Q: What are we starting from?

A: The target is a universal stress protein from Rhodobacterales: MTKTVLVAVDLAHREDQAALLKRAEQMADLDGATLAVVTVLPDFKMSMVSTFFSDQHTHDMAEETRKALHAFVLETLGHDDDVKHIVRMGNVYEEVLQTAKELGADLIVVGAHRPDLADYLMGPNAARVARHAKCSVLIAR

The starting design is an 80-residue minibinder: MTIKELRKRIVELFEEAEKADFPRFIELLHMIKEALDELERLKKEARDNGEEIGEEFEFTPEDKEVFREVAKYMKELRKQ

Computed backbone of the complex, before any changes:
Amino acid sequence: MTKTVLVAVDLAHREDQAALLKRAEQMADLDGATLAVVTVLPDFKMSMVSTFFSDQHTHDMAEETRKALHAFVLETLGHDDDVKHIVRMGNVYEEVLQTAKELGADLIVVGAHRPDLADYLMGPNAARVARHAKCSVLIAR
Amino acid sequence: MTIKELRKRIVELFEEAEKADFPRFIELLHMIKEALDELERLKKEARDNGEEIGEEFEFTPEDKEVFREVAKYMKELRKQ
């Protein structure tokens, strides 16, 4: 039975995320699982500034992020075409959990807290993913 | 952090975002969203407490121009 490993990466700090992605690939390789990589962008639709950011602006940012995600995966793993690339908009831990549910992921890989970073994939988000996930979670240090 | 300080921080983060490369831009967008969520929370608390929602929650026309420039910048990142 094919299994799926989902890794959540932070493109703001790509060098710090390379080890995370490699760890997720190692875990996927153990069972011949599919590797899926997700990155989450903030969603301004329900914010005080929503009128300044059209659907087209959001789409353009998501498309640029998708290109960056492909480049990051290719650069880090040396291959790209057998990896699922997913860009989401919203709350980081909620979108990671929803993506895992949609994919039927058997393992979620997330990075640990880094004290010098904004708190969008690290620390509280990792803890919330681990707390609410319906599958195993690997918190990579 | 006061409402005024938070509003000013939001504008400053947007100003920095307009000058940022892609990785830093993404980081700043997350910081901006978090600050906006906090400002919304404070506004809700004020309303729930029966307090008058004052001008400290309002962005100026100058602030709004910064927001528009960042939206334009999102398109320019595709060219880099």

Q: Where does it sit?

A: The binder's second and third helices cover a largely hydrophobic stretch of the target, from Val40 to Phe53, and the helical face bearing His57, Asp60, Met61 and Glu64. All structures and outcomes here are computed predictions, untested by experiment.

Q: Is the binder's His30 to Ile variant predicted to lose affinity?

A: Yes, predicted affinity falls. His30, in the second helix, hydrogen-bonds to the backbone of target Val40 and touches Leu41, Pro42 and Tyr120. Isoleucine's side chain cannot hydrogen-bond and keeps only Pro42, which probably explains the loss.

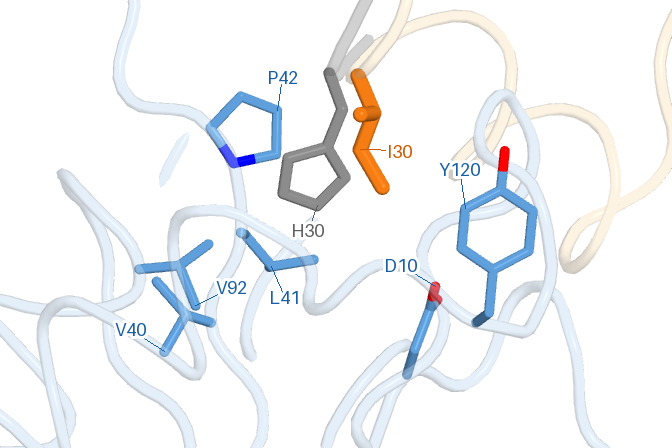
His30 to Ile, with the old side chain gray, the new one orange, and target residues including Val40 and Pro42 blue. Only one of the repeated predictions is pictured each time, with dashes for its possible hydrogen bonds; a bond that most other predictions lack is treated as absent in the text.

Q: How does Lys75 to Glu, in the third helix, look for binding?

A: Unremarkable, with predicted binding about unchanged. Lysine only grazes target His57 and Asp60. Glutamate hydrogen-bonds to His57, but nearness to the negative Asp60 may offset that.

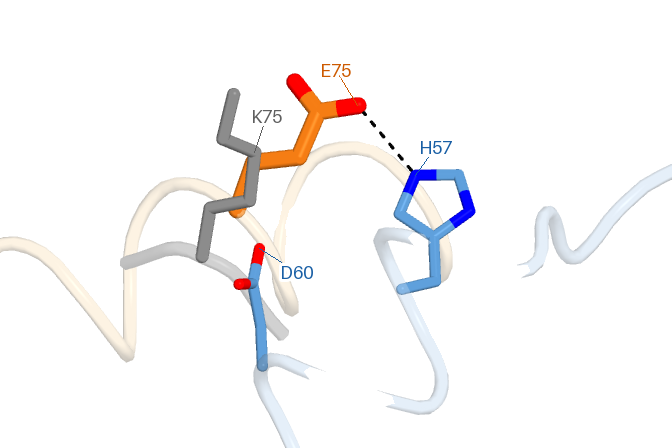
Lys75 to Glu, with target His57 and Asp60.

Q: Is Glu40 to Lys a help, a hindrance or neither?

A: Neither, in the predictions. This second-helix position trades contact with target Met48 for a hydrogen bond to the Met46 backbone, apparently an even exchange.

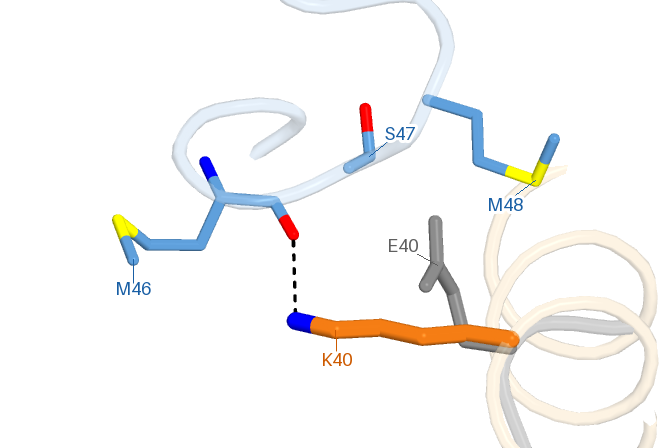
Glu40 to Lys, with target Met46, Ser47 and Met48.

Q: How does Met74 to His compare with the best design so far?

A: It is predicted to bind more weakly. Met74 extends from the third helix to target Phe53, His57 and Met61, whereas histidine just brushes His57. This greasy patch seems to need a flexible, nonpolar partner.

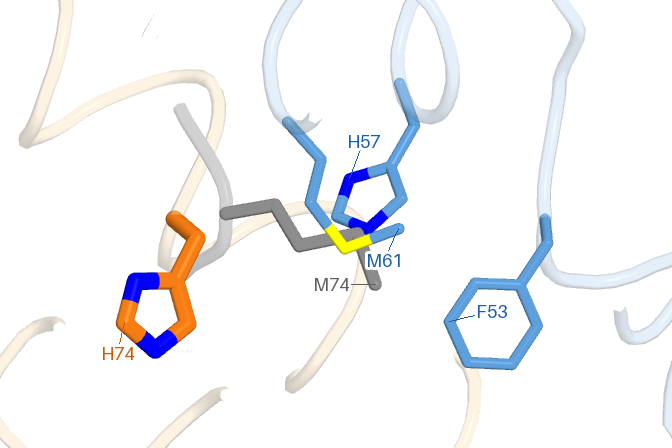
Met74 to His, with target Phe53, His57 and Met61.

Q: Does Lys75 to Met cost predicted affinity?

A: No, predicted affinity is preserved. Methionine rests against target His57 more fully than lysine does, with no evident benefit.

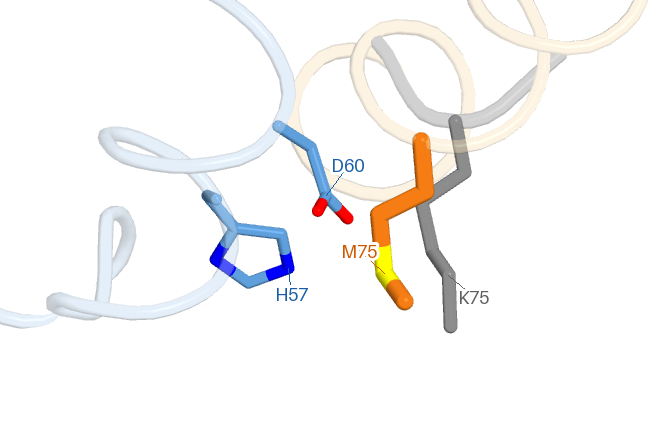
Lys75 to Met, with target His57 and Asp60.

Q: And how does Lys75 to Ser look?

A: Promising: predicted binding improves, making this the best design so far. In place of lysine's glancing contacts, serine sits against target Asp60 and hydrogen-bonds to it. A short hydroxyl side chain plausibly suits that carboxylate better than a long, mobile one.

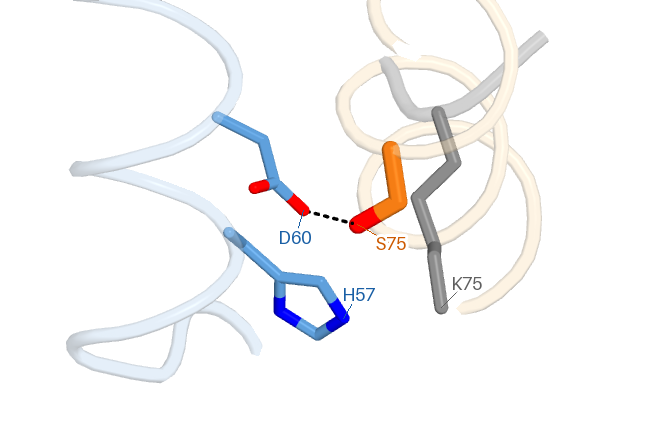
Lys75 to Ser, with target His57 and Asp60.

Q: What is the verdict on Ala71 to Met, added to that design?

A: A predicted hindrance. Alanine, in the third helix, touches target Phe53 and His57, and methionine adds Phe52. But the binder's Ser75 loses its bond to Asp60, its Met74 leaves Phe53, and its Phe25 leaves Met61. The bulk may be prying the surfaces apart.

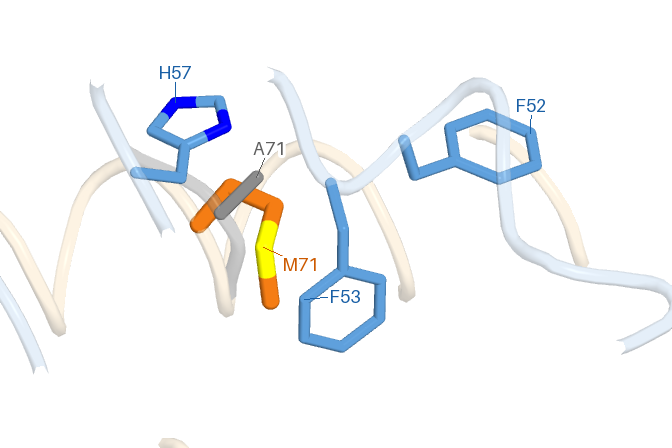
Ala71 to Met, with target Phe52, Phe53 and His57.

Q: How do Lys64 to Glu and Ser75 to Glu together compare with the best design so far?

A: Predicted binding is weaker. Position 64, in the third helix, touches target Phe52 either way, while position 75 swaps its hydrogen bond from Asp60 to His57. Since glutamate earlier only matched lysine there, losing serine is a likely cause, though Glu64 in the binder may contribute.

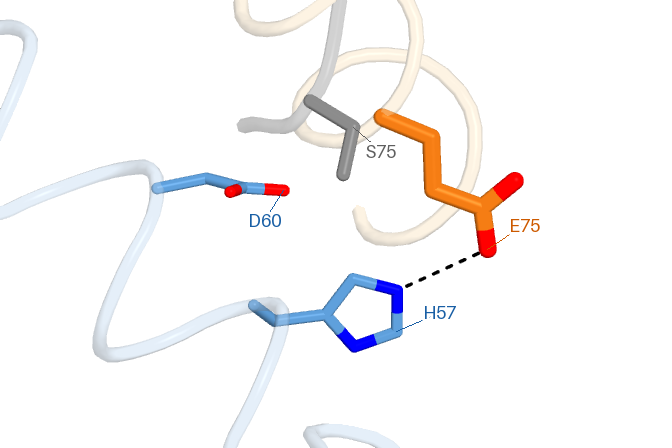
Ser75 to Glu, with target His57 and Asp60.

Q: Is Glu40 to His expected to lose affinity?

A: No, predicted affinity holds. In the best design so far, glutamate only skims target Met48, and histidine finds no lasting contact, so little seems at stake.

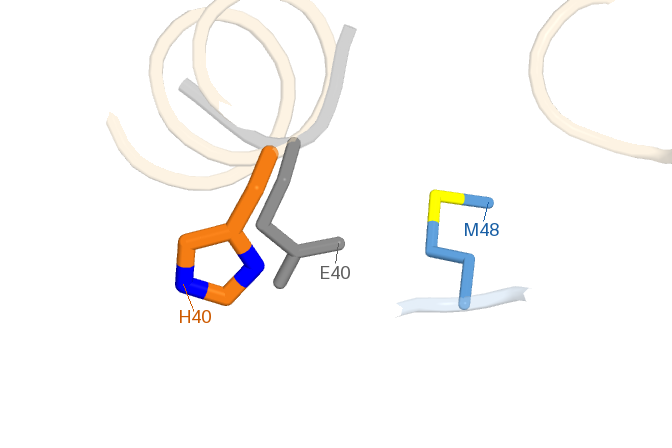
Glu40 to His, with target Met48.

Q: How does Ile26 to Thr with Lys64 to Leu look?

A: Very poor; predicted binding deteriorates sharply. Ile26, in the second helix, lies against target Ala12 and Leu41, and the smaller, polar threonine keeps only Leu41. Leu64 retains lysine's contact with target Phe52, while the binder's Ser75 shifts its hydrogen bond from Asp60 to His57. Weakened hydrophobic packing is a plausible cause, but neither mutation is isolated.

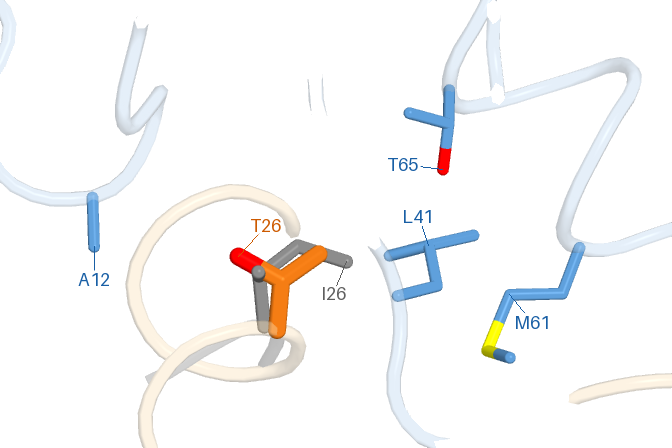
Ile26 to Thr, with target Ala12, Leu41, Met61 and Thr65.

Q: Does Phe67 to Leu help, hinder or do neither?

A: It is predicted to hinder. Both side chains reach from the third helix to target Val49 and Phe52, so the contacts don't explain it. The broader aromatic ring may simply fit better.

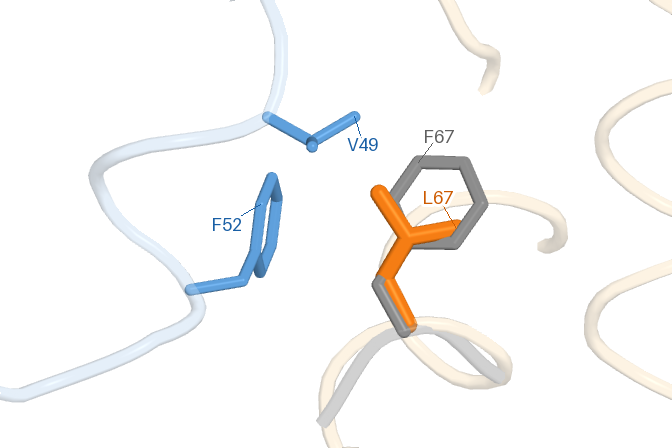
Phe67 to Leu, with target Val49 and Phe52.

Q: How does Leu36 to Met bind relative to the best design so far?

A: More weakly, by prediction. Leu36, in the second helix, bridges target Phe44 and Val49. Methionine keeps Val49 but exchanges Phe44 for Ser47 and Met48, suggesting that the branched leucine's fit against the ring matters more.

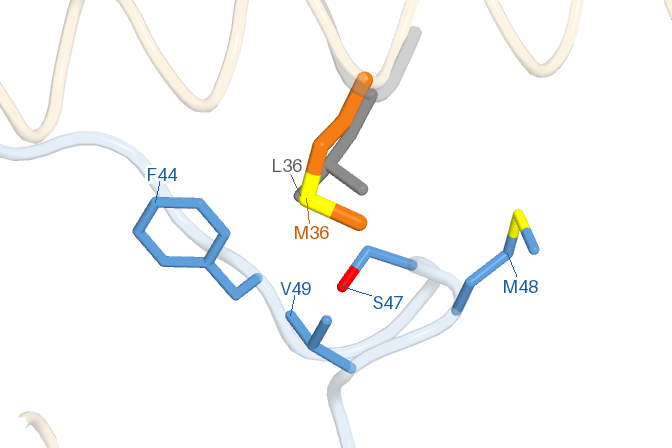
Leu36 to Met, with target Phe44, Ser47, Met48 and Val49.

Q: Does Glu34 to Arg lower predicted affinity?

A: No, predicted affinity is preserved. Neither residue at this second-helix position stays in touch with the target, which is probably why the charge reversal makes little difference.

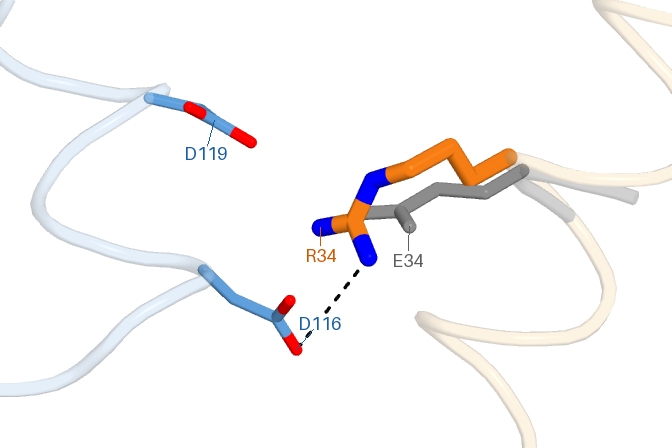
Glu34 to Arg, with target Asp116 and Asp119.

Q: How does Glu40 to Lys look now that Ser75 is present?

A: Unremarkable again, with predicted binding about the same. Lysine replaces a faint contact with target Met48 by a hydrogen bond to the Met46 backbone, and Glu40 stays.

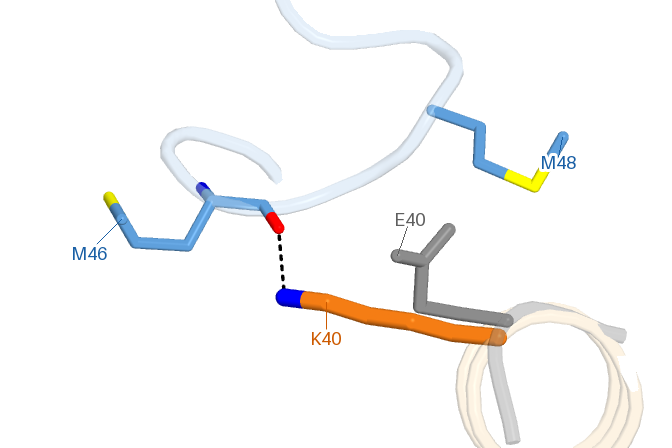
Glu40 to Lys, with target Met46 and Met48.

Q: What is the verdict on Pro23 to Thr, Pro61 to Glu, Ala71 to Gly and Arg78 to His together?

A: A predicted help, and all four enter the best design so far. In the second helix, Thr23 settles against target Ala12, which proline hardly reached. In the third, Glu61, like the proline before it, makes no stable contact. Gly71 gives up alanine's packing but forms a backbone hydrogen bond to target His57, and the binder's Val70 now meets Phe53. His78 trades arginine's salt bridge with target Asp60 for a hydrogen bond to Glu64. Glycine may allow a closer approach, and replacing prolines may steady the helices, but no single mutation can be credited.

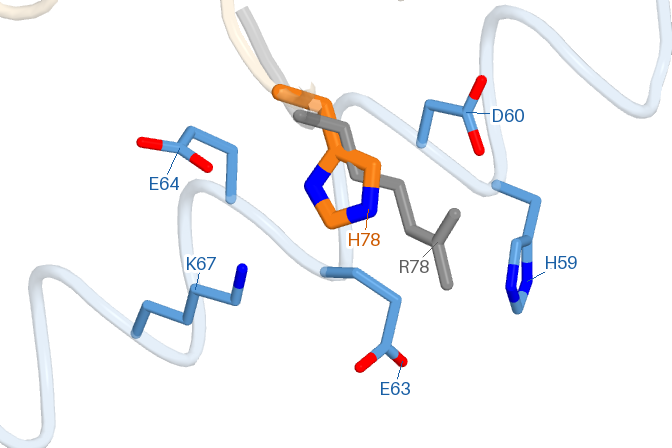
Arg78 to His, with target Asp60, Glu64 and their neighbors.

Q: How does adding Phe14 to Met and Leu29 to Ile compare with that design?

A: It is predicted to bind more tightly, and both are kept. Met14, in the first helix, preserves phenylalanine's contacts with target Val49 and Phe53. Ile29, in the second, keeps leucine's Pro42 and Phe44 and adds Met61. The binder's Leu77 also gains target Met61 and Glu64, while its Phe22 and Ile26 let go of Met61. Repacking around that methionine may be responsible, though the two mutations cannot be separated.

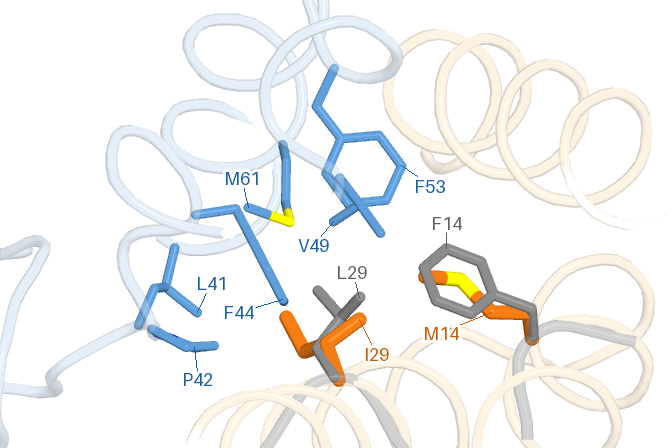
Leu29 to Ile and Phe14 to Met, with target Pro42, Phe44, Val49, Phe53 and Met61.

Q: Which design is best overall?

A: That one, which is predicted to bind far better than the start, with a confidently modelled interface. It carries Met14, Thr23, Ile29, Glu61, Gly71, Ser75 and His78: MTIKELRKRIVELMEEAEKADFTRFIELIHMIKEALDELERLKKEARDNGEEIGEEFEFTEEDKEVFREVGKYMSELHKQ

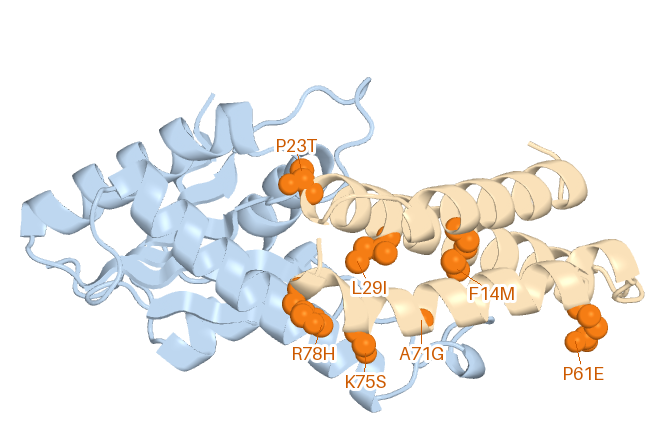
The final complex, with the target pale blue, the binder pale orange, and side chains that differ from the start as orange spheres.

Q: So what does this target want from a binder?

A: The predictions favor well-fitted hydrophobic side chains: leucine at binder position 36 against target Phe44 and Val49, phenylalanine at 67 against Val49 and Phe52, and methionine at 74 across Phe53, His57 and Met61. Ile26, Ile29 and Met14 belong to that surface too, though their evidence comes from combined mutations.

They also favor two polar anchors, the binder's His30 for the target's Val40 backbone and its Ser75 for Asp60, along with a small residue at 71. Binder positions 34 and 40 tolerate charge reversal without gain. They argue against bulk at 71, histidine at 74, and even conservative swaps at 36 and 67, and they suggest that an added hydrogen bond is no guarantee of improvement.